Editing a minibinder against a CRAL/TRIO protein

The target is a CRAL/TRIO N-terminal domain-containing protein from Muscinae flies, or possibly one domain of it: MVEIKPLDSTLQKIATEELNEVPSRIAEDLESFKLWIEQQPHLKARTDDQFLIQFLRGCKYSMERAKVKIDLYYTLKTKFPQMFGVYDVDDRQLRRMCRLGCFLPLPQPLNDNGCRLIVGHFNYSPNDFTLEEIIHPGIAISELMFIDDPYACVSGIMSIIDMSKVTMAHLLQASPLFLKTTVITAFTR

The starting design is a 66-residue minibinder: MLIITPNKHKKGSFPLAIVEMLIELMKYFLKKNKDKDGDDKDSPDTAALKAILKFVEELMKEYQKQ

Here is the predicted structure of the unmutated complex.
């Protein structure tokens, strides 16, 4: 039995027409994906249906692309935990970043069948935070939205970022490692 | 200045939004320094920014082929 959040008729139409989702094949595709994951000794992945379906949908049901994307997803968490790491339950850094308020998801989709919105701003001192530390909560929020929110999962996320407070000092924080990591991430899922 | 990322259906993602934002801001800062005097302002920060911009543009070009 497939355990995923149901799509309303508007979202199901998008998933079918734009993402190649065939409802009668979802169970078979998820099972195939789970079996492949189990055969990868290096890959310690979640395999719950709701988590896996974001990779199928994001890759328009190309199984080979979904395999590459989930492997990259976990590689990034292992190699770059400062930007991709899972927050601990009582993480003081998470509370500190939430009080900063750099990224906030809006409660309504853009329109009836539109994407979800994240509003952000970069009003921090580069002496107090790295770019990785600022971006990390935004990545964490988007990951939760892809699991918990059918509009985000099917229609995607749009960001509106206010850069009015950005200075040369902020831009110079963009190290080669930060840029390479962020570009690699941009092509995940 | 507001940067708006494309949605998922075009290639929108939060990390892509960040990279595209940085590229546009770097171009903006470089143009602002040039346009004000008609000449490039040769400073260590301007030289570093030009190098960073070149690096990220080449990186984006490489990954967009995938």
């Amino acid at each position: 039995m497939v355990e995923i959040k149901p799509l309303d008729s508007t979202l199901q139409k998008i998933a079918t027409e734009e993402l190649n989702e065939v409802p009668s094949r979802i169970a078979e595709d998820l099972e195939s994906f789970k079996l492949w994951i189990e055969q990868q000794p290096h890959l310690k992945a979640r395999t719950d249906d709701q988590f896996l379906i974001q990779f199928l949908r994001g890759c328009k049901y190309s199984m080979e692309r979904a395999k590459v994307k989930i492997d990259l997803y976990y590689t990034l968490k292992t190699k770059f935990p400062q930007m991709f790491g899972v927050y601990d339950v009582d993480d003081r850094q998470l509370r500190r970043m939430c009080r900063l308020g750099c990224f906030l998801p809006l409660p309504q989709p853009l329109n009836d069948n539109g994407c979800r919105l994240i509003v952000g701003h970069f009003n921090y001192s580069p002496n107090d935070f790295t770019l990785e530390e600022i971006i990390h909560p935004g990545i964490a929020i988007s990951e939760l939205m892809f699991i918990d929110d059918p509009y985000a999962c099917v229609s995607g996320i749009m960001s509106i970022i206010d850069m009015s407070k950005v200075t040369m000092a902020h831009l110079l924080q963009a190290s080669p490692l930060f840029l390479k990591t962020t570009v690699i991430t941009a092509f995940t899922r | 200045m507001l940067i708006i990322t494309p949605n998922k259906h075009k290639k929108g993602s939060f990390p892509l939004a960040i990279v595209e934002m940085l590229i546009e801001l770097m171009k903006y800062f470089l143009k602002k320094n040039k346009d004000k005097d008609g000449d490039d302002k040769d400073s260590p920060d301007t030289a570093a920014l030009k190098a960073i911009l070149k690096f990220v543009e080449e990186l984006m070009k490489e990954y967009q082929k995938q």

The site combines a target strand, I157 to D162, with a largely hydrophobic surface that includes the mostly helical stretch from M168 to F187. The binder pairs its own short N-terminal strand with the target's and lays two helices across that surface.

Structures and binding effects here are computed, not measured, and each verdict reflects how a model judges the predicted interface. Every variant is made from and compared with the best design so far, called the reference.

Problem: Binder F29, in the first helix, rests against target T167, M168 and L171. What does F29Q do?

Solution: The predicted effect is about neutral, so the starting design remains the reference. Glutamine keeps target M168 and L171 but loses T167, and binder I4 leaves target I160. An aromatic ring seems unnecessary here.

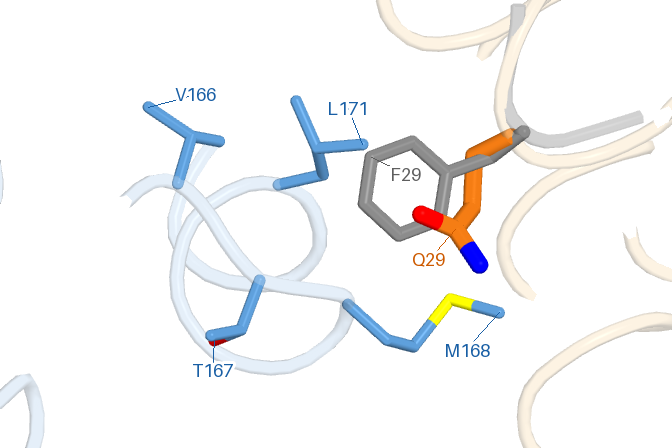
F29Q beside target V166, T167, M168 and L171, with the old side chain gray, the new one orange and target residues blue. Only one of the repeated predictions is pictured each time, with dashes for its possible hydrogen bonds; only those that persist from model to model count as bonds in the text.

Problem: One turn further along, binder N33 only grazes target M168. Does N33A matter?

Solution: Hardly: the predicted effect is neutral, and the edit is dropped. Alanine has no lasting contact with the target, but asparagine probably contributes little to begin with.

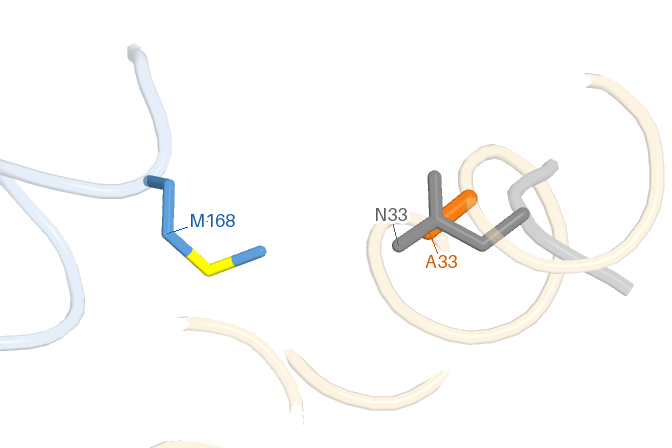
N33A near target M168.

Problem: Binder T5, in the strand, pairs backbone to backbone with target S159, while its side chain touches that residue and hydrogen bonds to its backbone. What happens with T5V?

Solution: The predicted effect is roughly neutral, and the reference stands. Valine, similar in shape but without a hydroxyl, keeps only the backbone pairing. That pairing may be what matters most.

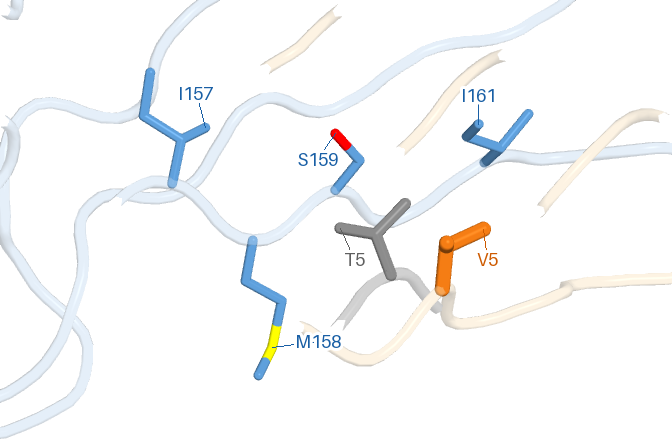
T5V beside target I157, M158, S159 and I161.

Problem: Binder I52, in the second helix, leans on target L172. What comes of moving its side-chain branch with I52L?

Solution: The predicted effect is positive, and this variant becomes the reference. Leucine meets target P176 and L179, suggesting that its shape suits this hydrophobic patch; it also generally favors helices more than isoleucine does. The binder's N-terminus shifts too, trading backbone hydrogen bonds to target I161 and M163 for rearranged packing against I160, D162 and M163.

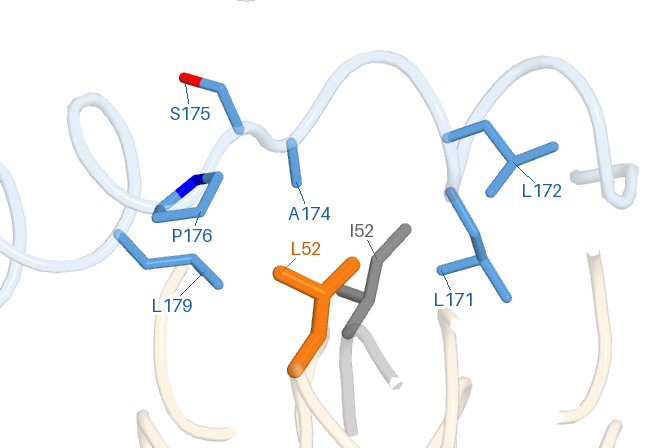
I52L among target L171, L172, P176 and L179.

Problem: Binder L2, in the strand, touches target M163, and binder F29 sits against target T167, M168 and L171. How do L2F and F29D fare together?

Solution: Their predicted effect is negative, and both are discarded. The new phenylalanine only brushes target I160 and I161, while aspartate retains just L171. A charge beside hydrophobic residues may cost more than the uncharged glutamine tried earlier, but either edit could be responsible.

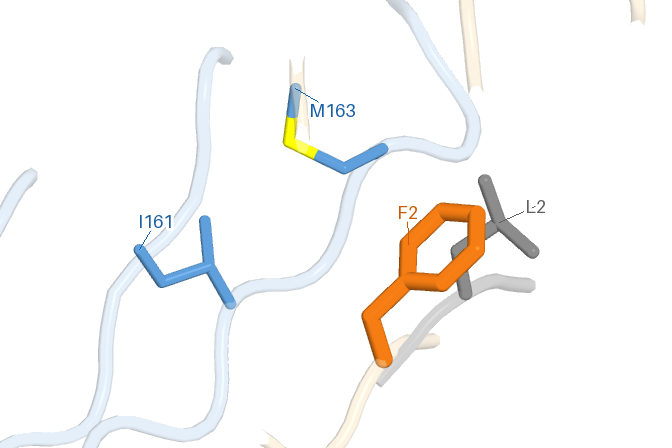
L2F near target I161 and M163.

Problem: Binder P6, in the strand, skims target M158 and S159. Binder I18, in the first helix, nestles among target F103, F122, I135 and T182. What follows from P6A with I18L?

Solution: The pair is about neutral in predicted effect and is not kept. Alanine lightly touches target M158, and leucine exchanges the old partners for target F178. One hydrophobic contact patch may substitute for another.

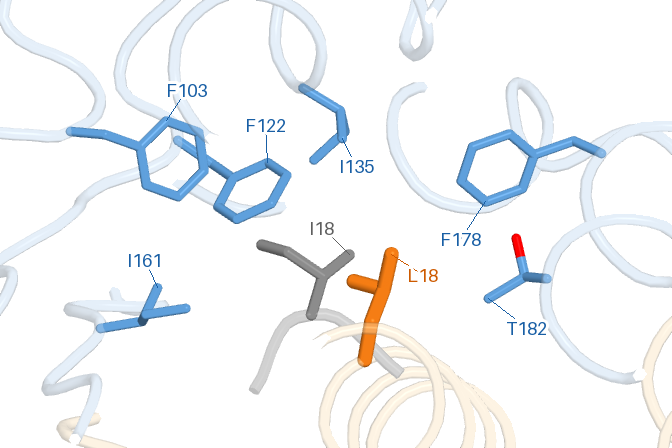
I18L, from the paired variant, among target F103, F122, I135, F178 and T182.

Problem: What does I18L do alone, starting from the same contacts with target F103, F122, I135 and T182?

Solution: Again the predicted effect is neutral, leaving the reference unchanged. Leucine turns to target F178 as before, and the N-terminal backbone bonds to target I161 and M163 return. The comparison suggests that P6A is not masking a sizeable effect.

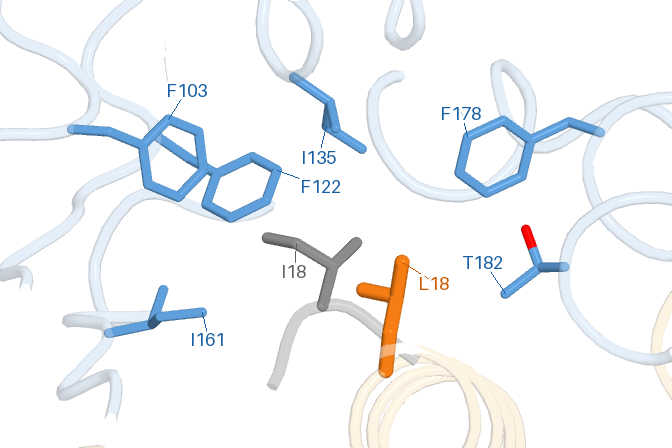
I18L alone among target F103, F122, I135, F178 and T182.

Problem: In the second helix, binder L59 contacts target K180 and V183, and binder Y63 covers target V183, I184 and F187. What if L59Y and Y63Q move the aromatic ring back a turn?

Solution: The reference stays, because the predicted effect is negative. Target I184 passes from binder position 63 to position 59, and their other partners remain. Glutamine may cover this hydrophobic surface less well, or the new tyrosine may crowd it; this variant cannot separate the two.

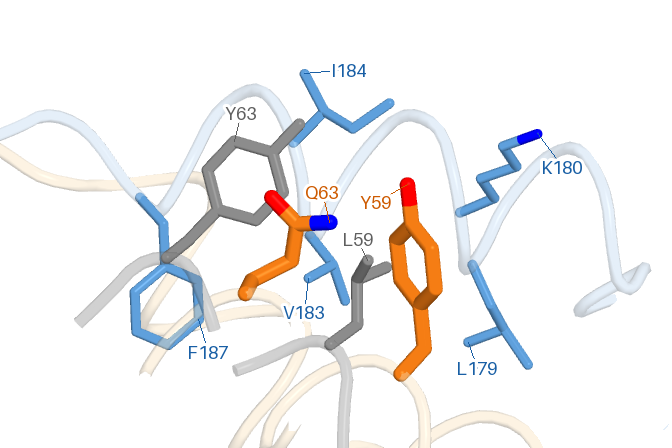
L59Y and Y63Q against target K180, V183, I184 and F187.

Problem: Binder K11, in the loop after the strand, forms a salt bridge with target E18 and touches S155. What does removing its side chain with K11G do?

Solution: The predicted effect is essentially neutral, and lysine stays. Glycine makes no persistent contact, while the N-terminal backbone bonds to target I161 and M163 reappear. They may offset the loss, or the salt bridge may be worth little.

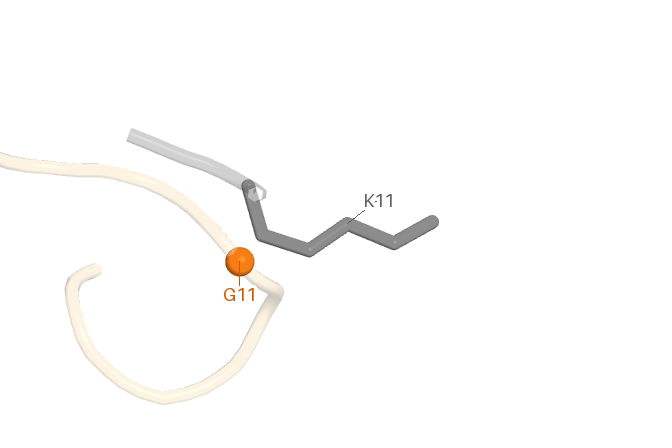
K11G, with the old binder laid onto the new pose and no target residue close enough to draw.

Problem: Binder S13, in the same loop, shares a backbone hydrogen bond with target I157. How does S13M fare?

Solution: This edit has a negative predicted effect and is dropped. Methionine loses the bond and finds no steady partner, although the N-terminal backbone bonds return here too. A larger side chain may keep the loop from lying close to the target strand.

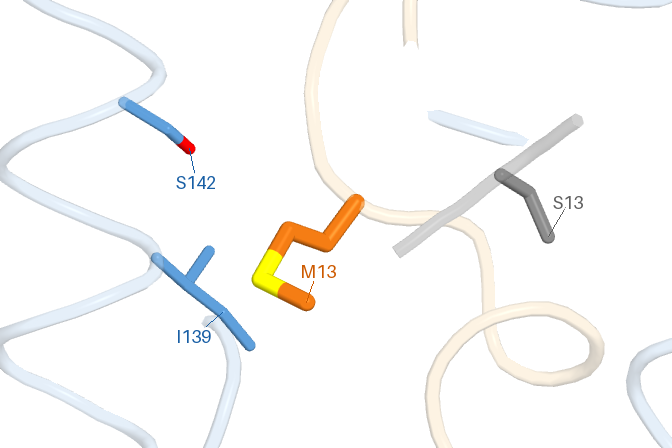
S13M near target I139 and S142, with the old binder laid onto the new pose.

Problem: Binder P15, early in the first helix, touches target T185 and A186, while binder P44, in the second, has no regular partner. What do P15L and P44K do?

Solution: Together their predicted effect is close to neutral, so the reference holds. Leucine reaches target F84, T182 and T185, lysine stays out of contact, and some N-terminal packing disappears. Gains and losses may cancel.

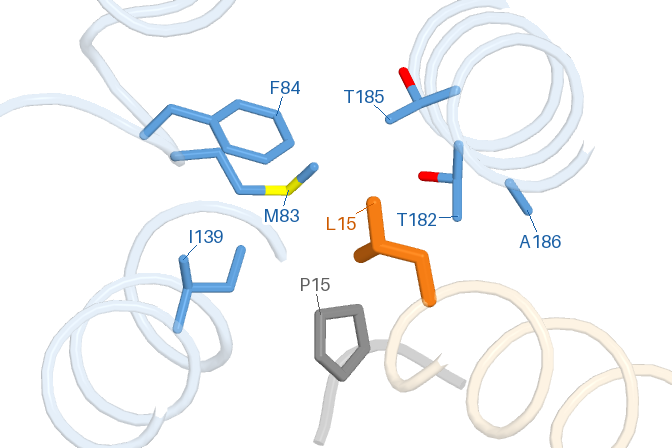
P15L among target M83, F84, I139, T182, T185 and A186.

Problem: Binder M1, at the tip of the chain, lies against target D162. What is the result of M1E?

Solution: A positive predicted effect makes this the reference, now carrying M1E and I52L. Glutamate forms a backbone hydrogen bond with target M163. The first helix also resettles: binder F14 gains target S142, binder L25 gains target F122, and binder M21 swaps target M163 for F103. The same backbone bond appears in variants that do not improve, so the wider repacking may matter more.

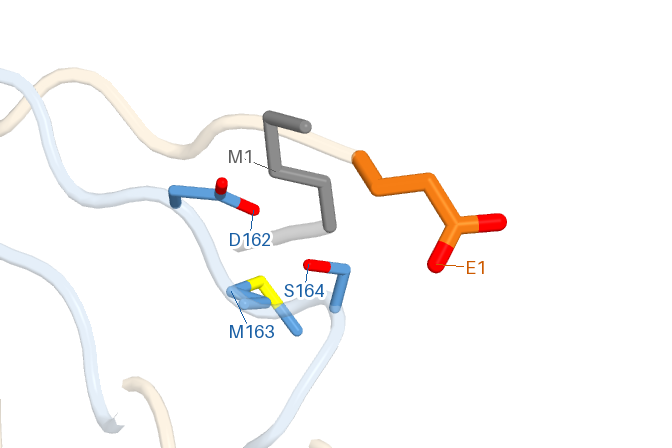
M1E beside target D162, M163 and S164.

Problem: Binder N7, in the loop, touches target C115 and G156 and hydrogen bonds to the backbone of S155. What happens with N7V?

Solution: The predicted effect is negative, so asparagine stays. Valine merely grazes target M158 and S159, and the recently gained contacts with target S142 and F103 vanish, as does the bond from binder Q66 to target R65. Valine's side chain cannot hydrogen bond, which may leave the loop less well positioned.

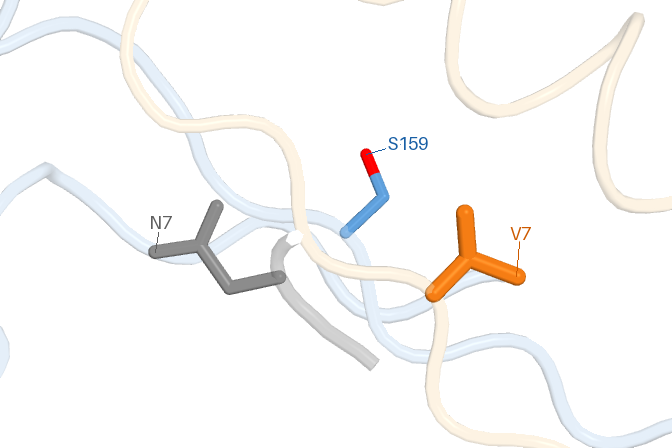
N7V near target S159, with the old binder laid onto the new pose.

Problem: Binder L52 and F55 both contact target P176 and L179, with the leucine also reaching L172. What do the larger side chains of L52Y and F55W bring?

Solution: They bring a negative predicted effect, and neither is kept. Both still meet target P176 and L179, and tyrosine gives up L172 while hydrogen bonding to the backbone of A174 and S175. Contacts also shift in the binder's loop and first helix. Extra bulk at either position may disturb the overall fit more than new hydrogen bonds can repay.

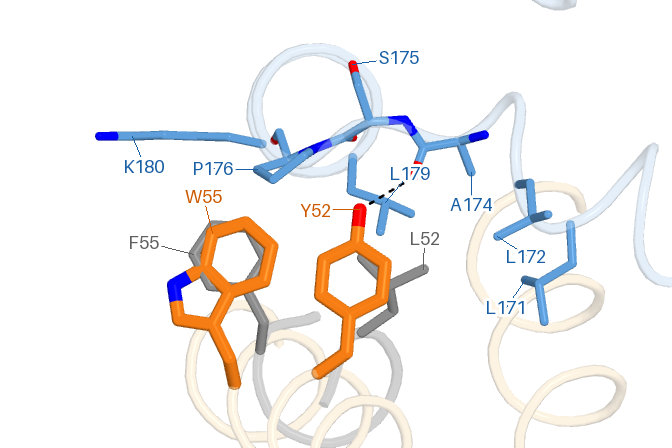
L52Y and F55W beside target L172, A174, S175, P176 and L179.

Problem: Binder K10, in the loop, forms a salt bridge with target E18, and binder Y28, in the first helix, rests on target M163. How do K10R and Y28K compare?

Solution: The predicted effect is about neutral, and the reference is retained. Neither new side chain holds a target contact, which suggests that the old interactions are dispensable.

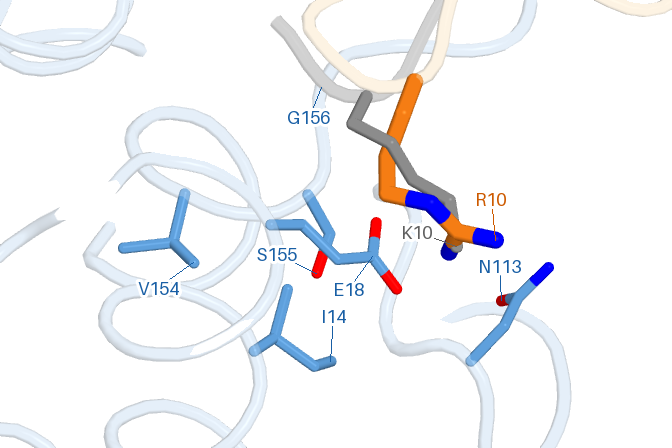
K10R near target I14, E18, N113 and S155.

Problem: Binder M60, in the second helix, sits against target V183 and F187. What does M60K do?

Solution: Its predicted effect is negative, and methionine stays. Lysine makes only glancing contact with those residues, and binder Q66 loses its backbone bond to target R65. Both side chains are long and flexible, so the likely trouble is a charged tip facing a hydrophobic patch.

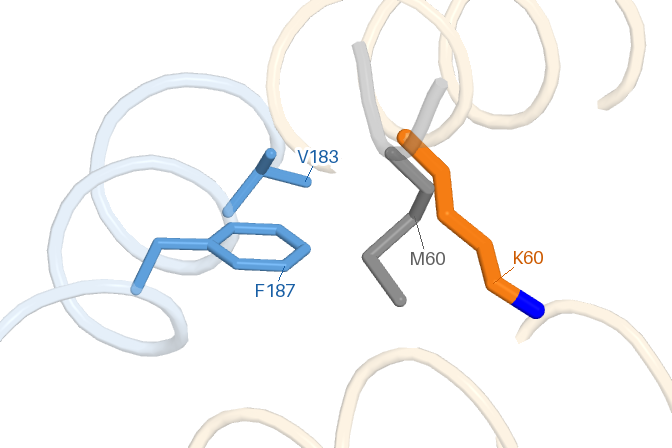
M60K against target V183 and F187.

Problem: Binder T5 hydrogen bonds with target S159 through both backbone and side chain, and binder P15 touches target T185 and A186. What happens when T5V and P15L are combined?

Solution: The predicted effect is positive, and both edits enter the reference. Valine keeps the backbone pairing and presses against target S159. Leucine keeps target T185 and A186 and adds M83, I139 and T182, plausibly filling hydrophobic space that proline cannot reach. Both edits appear in earlier neutral variants made from different references, so neither can take sole credit, and context probably matters.

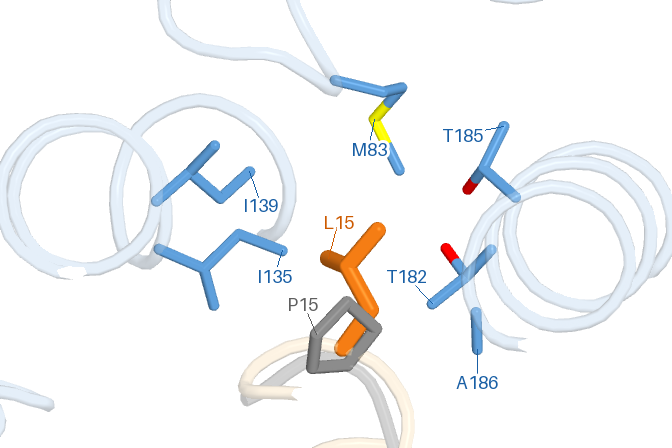
P15L among target M83, I135, I139, T182, T185 and A186.

Problem: Binder H9, in the loop, has no stable target contact in this reference. Does H9S change anything?

Solution: The predicted effect is near neutral, and the edit is left out. Serine likewise stays clear of the target, so there is probably little to gain or lose.

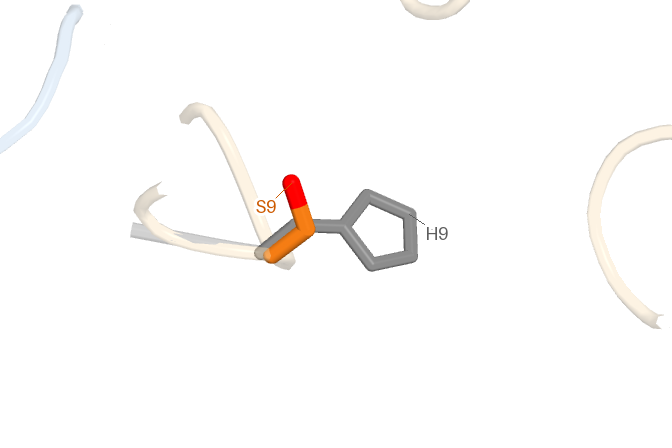
H9S, with no target residue close enough to draw.

The best design overall carries M1E, T5V, P15L and I52L. Its interface is confidently modelled and is predicted to be far better than the starting one. Its sequence is: ELIIVPNKHKKGSFLLAIVEMLIELMKYFLKKNKDKDGDDKDSPDTAALKALLKFVEELMKEYQKQ

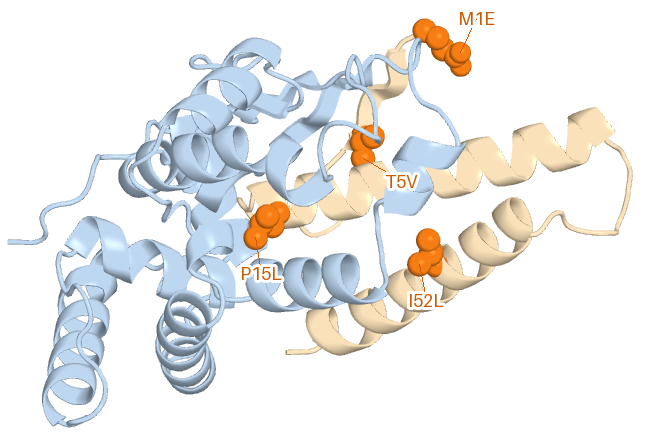
The final complex, with the target pale blue, the binder pale orange and side chains that differ from the start as orange spheres.

For this target, the predictions favor a paired strand backed by hydrophobic helices. Binder positions 1, 3 and 5 bond through their backbones to target M163, I161 and S159, with glutamate favored over methionine at position 1. In the first helix, binder F14, L15, I18, M21 and L25 supply nonpolar side chains to the surface around target F103, F122, I139 and T182, though leucine at 15 shows a gain only alongside valine at 5. In the second, the predictions favor leucine at 52 against target L172, P176 and L179, and keeping binder F55, L59, M60 and Y63 along the stretch from target P176 to F187.

The predictions argue against lysine at binder position 60 and against replacing the small polar N7 or S13 with hydrophobic residues. They also disfavor three pairs: larger aromatics at 52 and 55, tyrosine at 59 with glutamine at 63, and phenylalanine at 2 with aspartate at 29. The loop's salt bridges to target E18 appear optional, and well-fitted hydrophobic packing seems to count for more.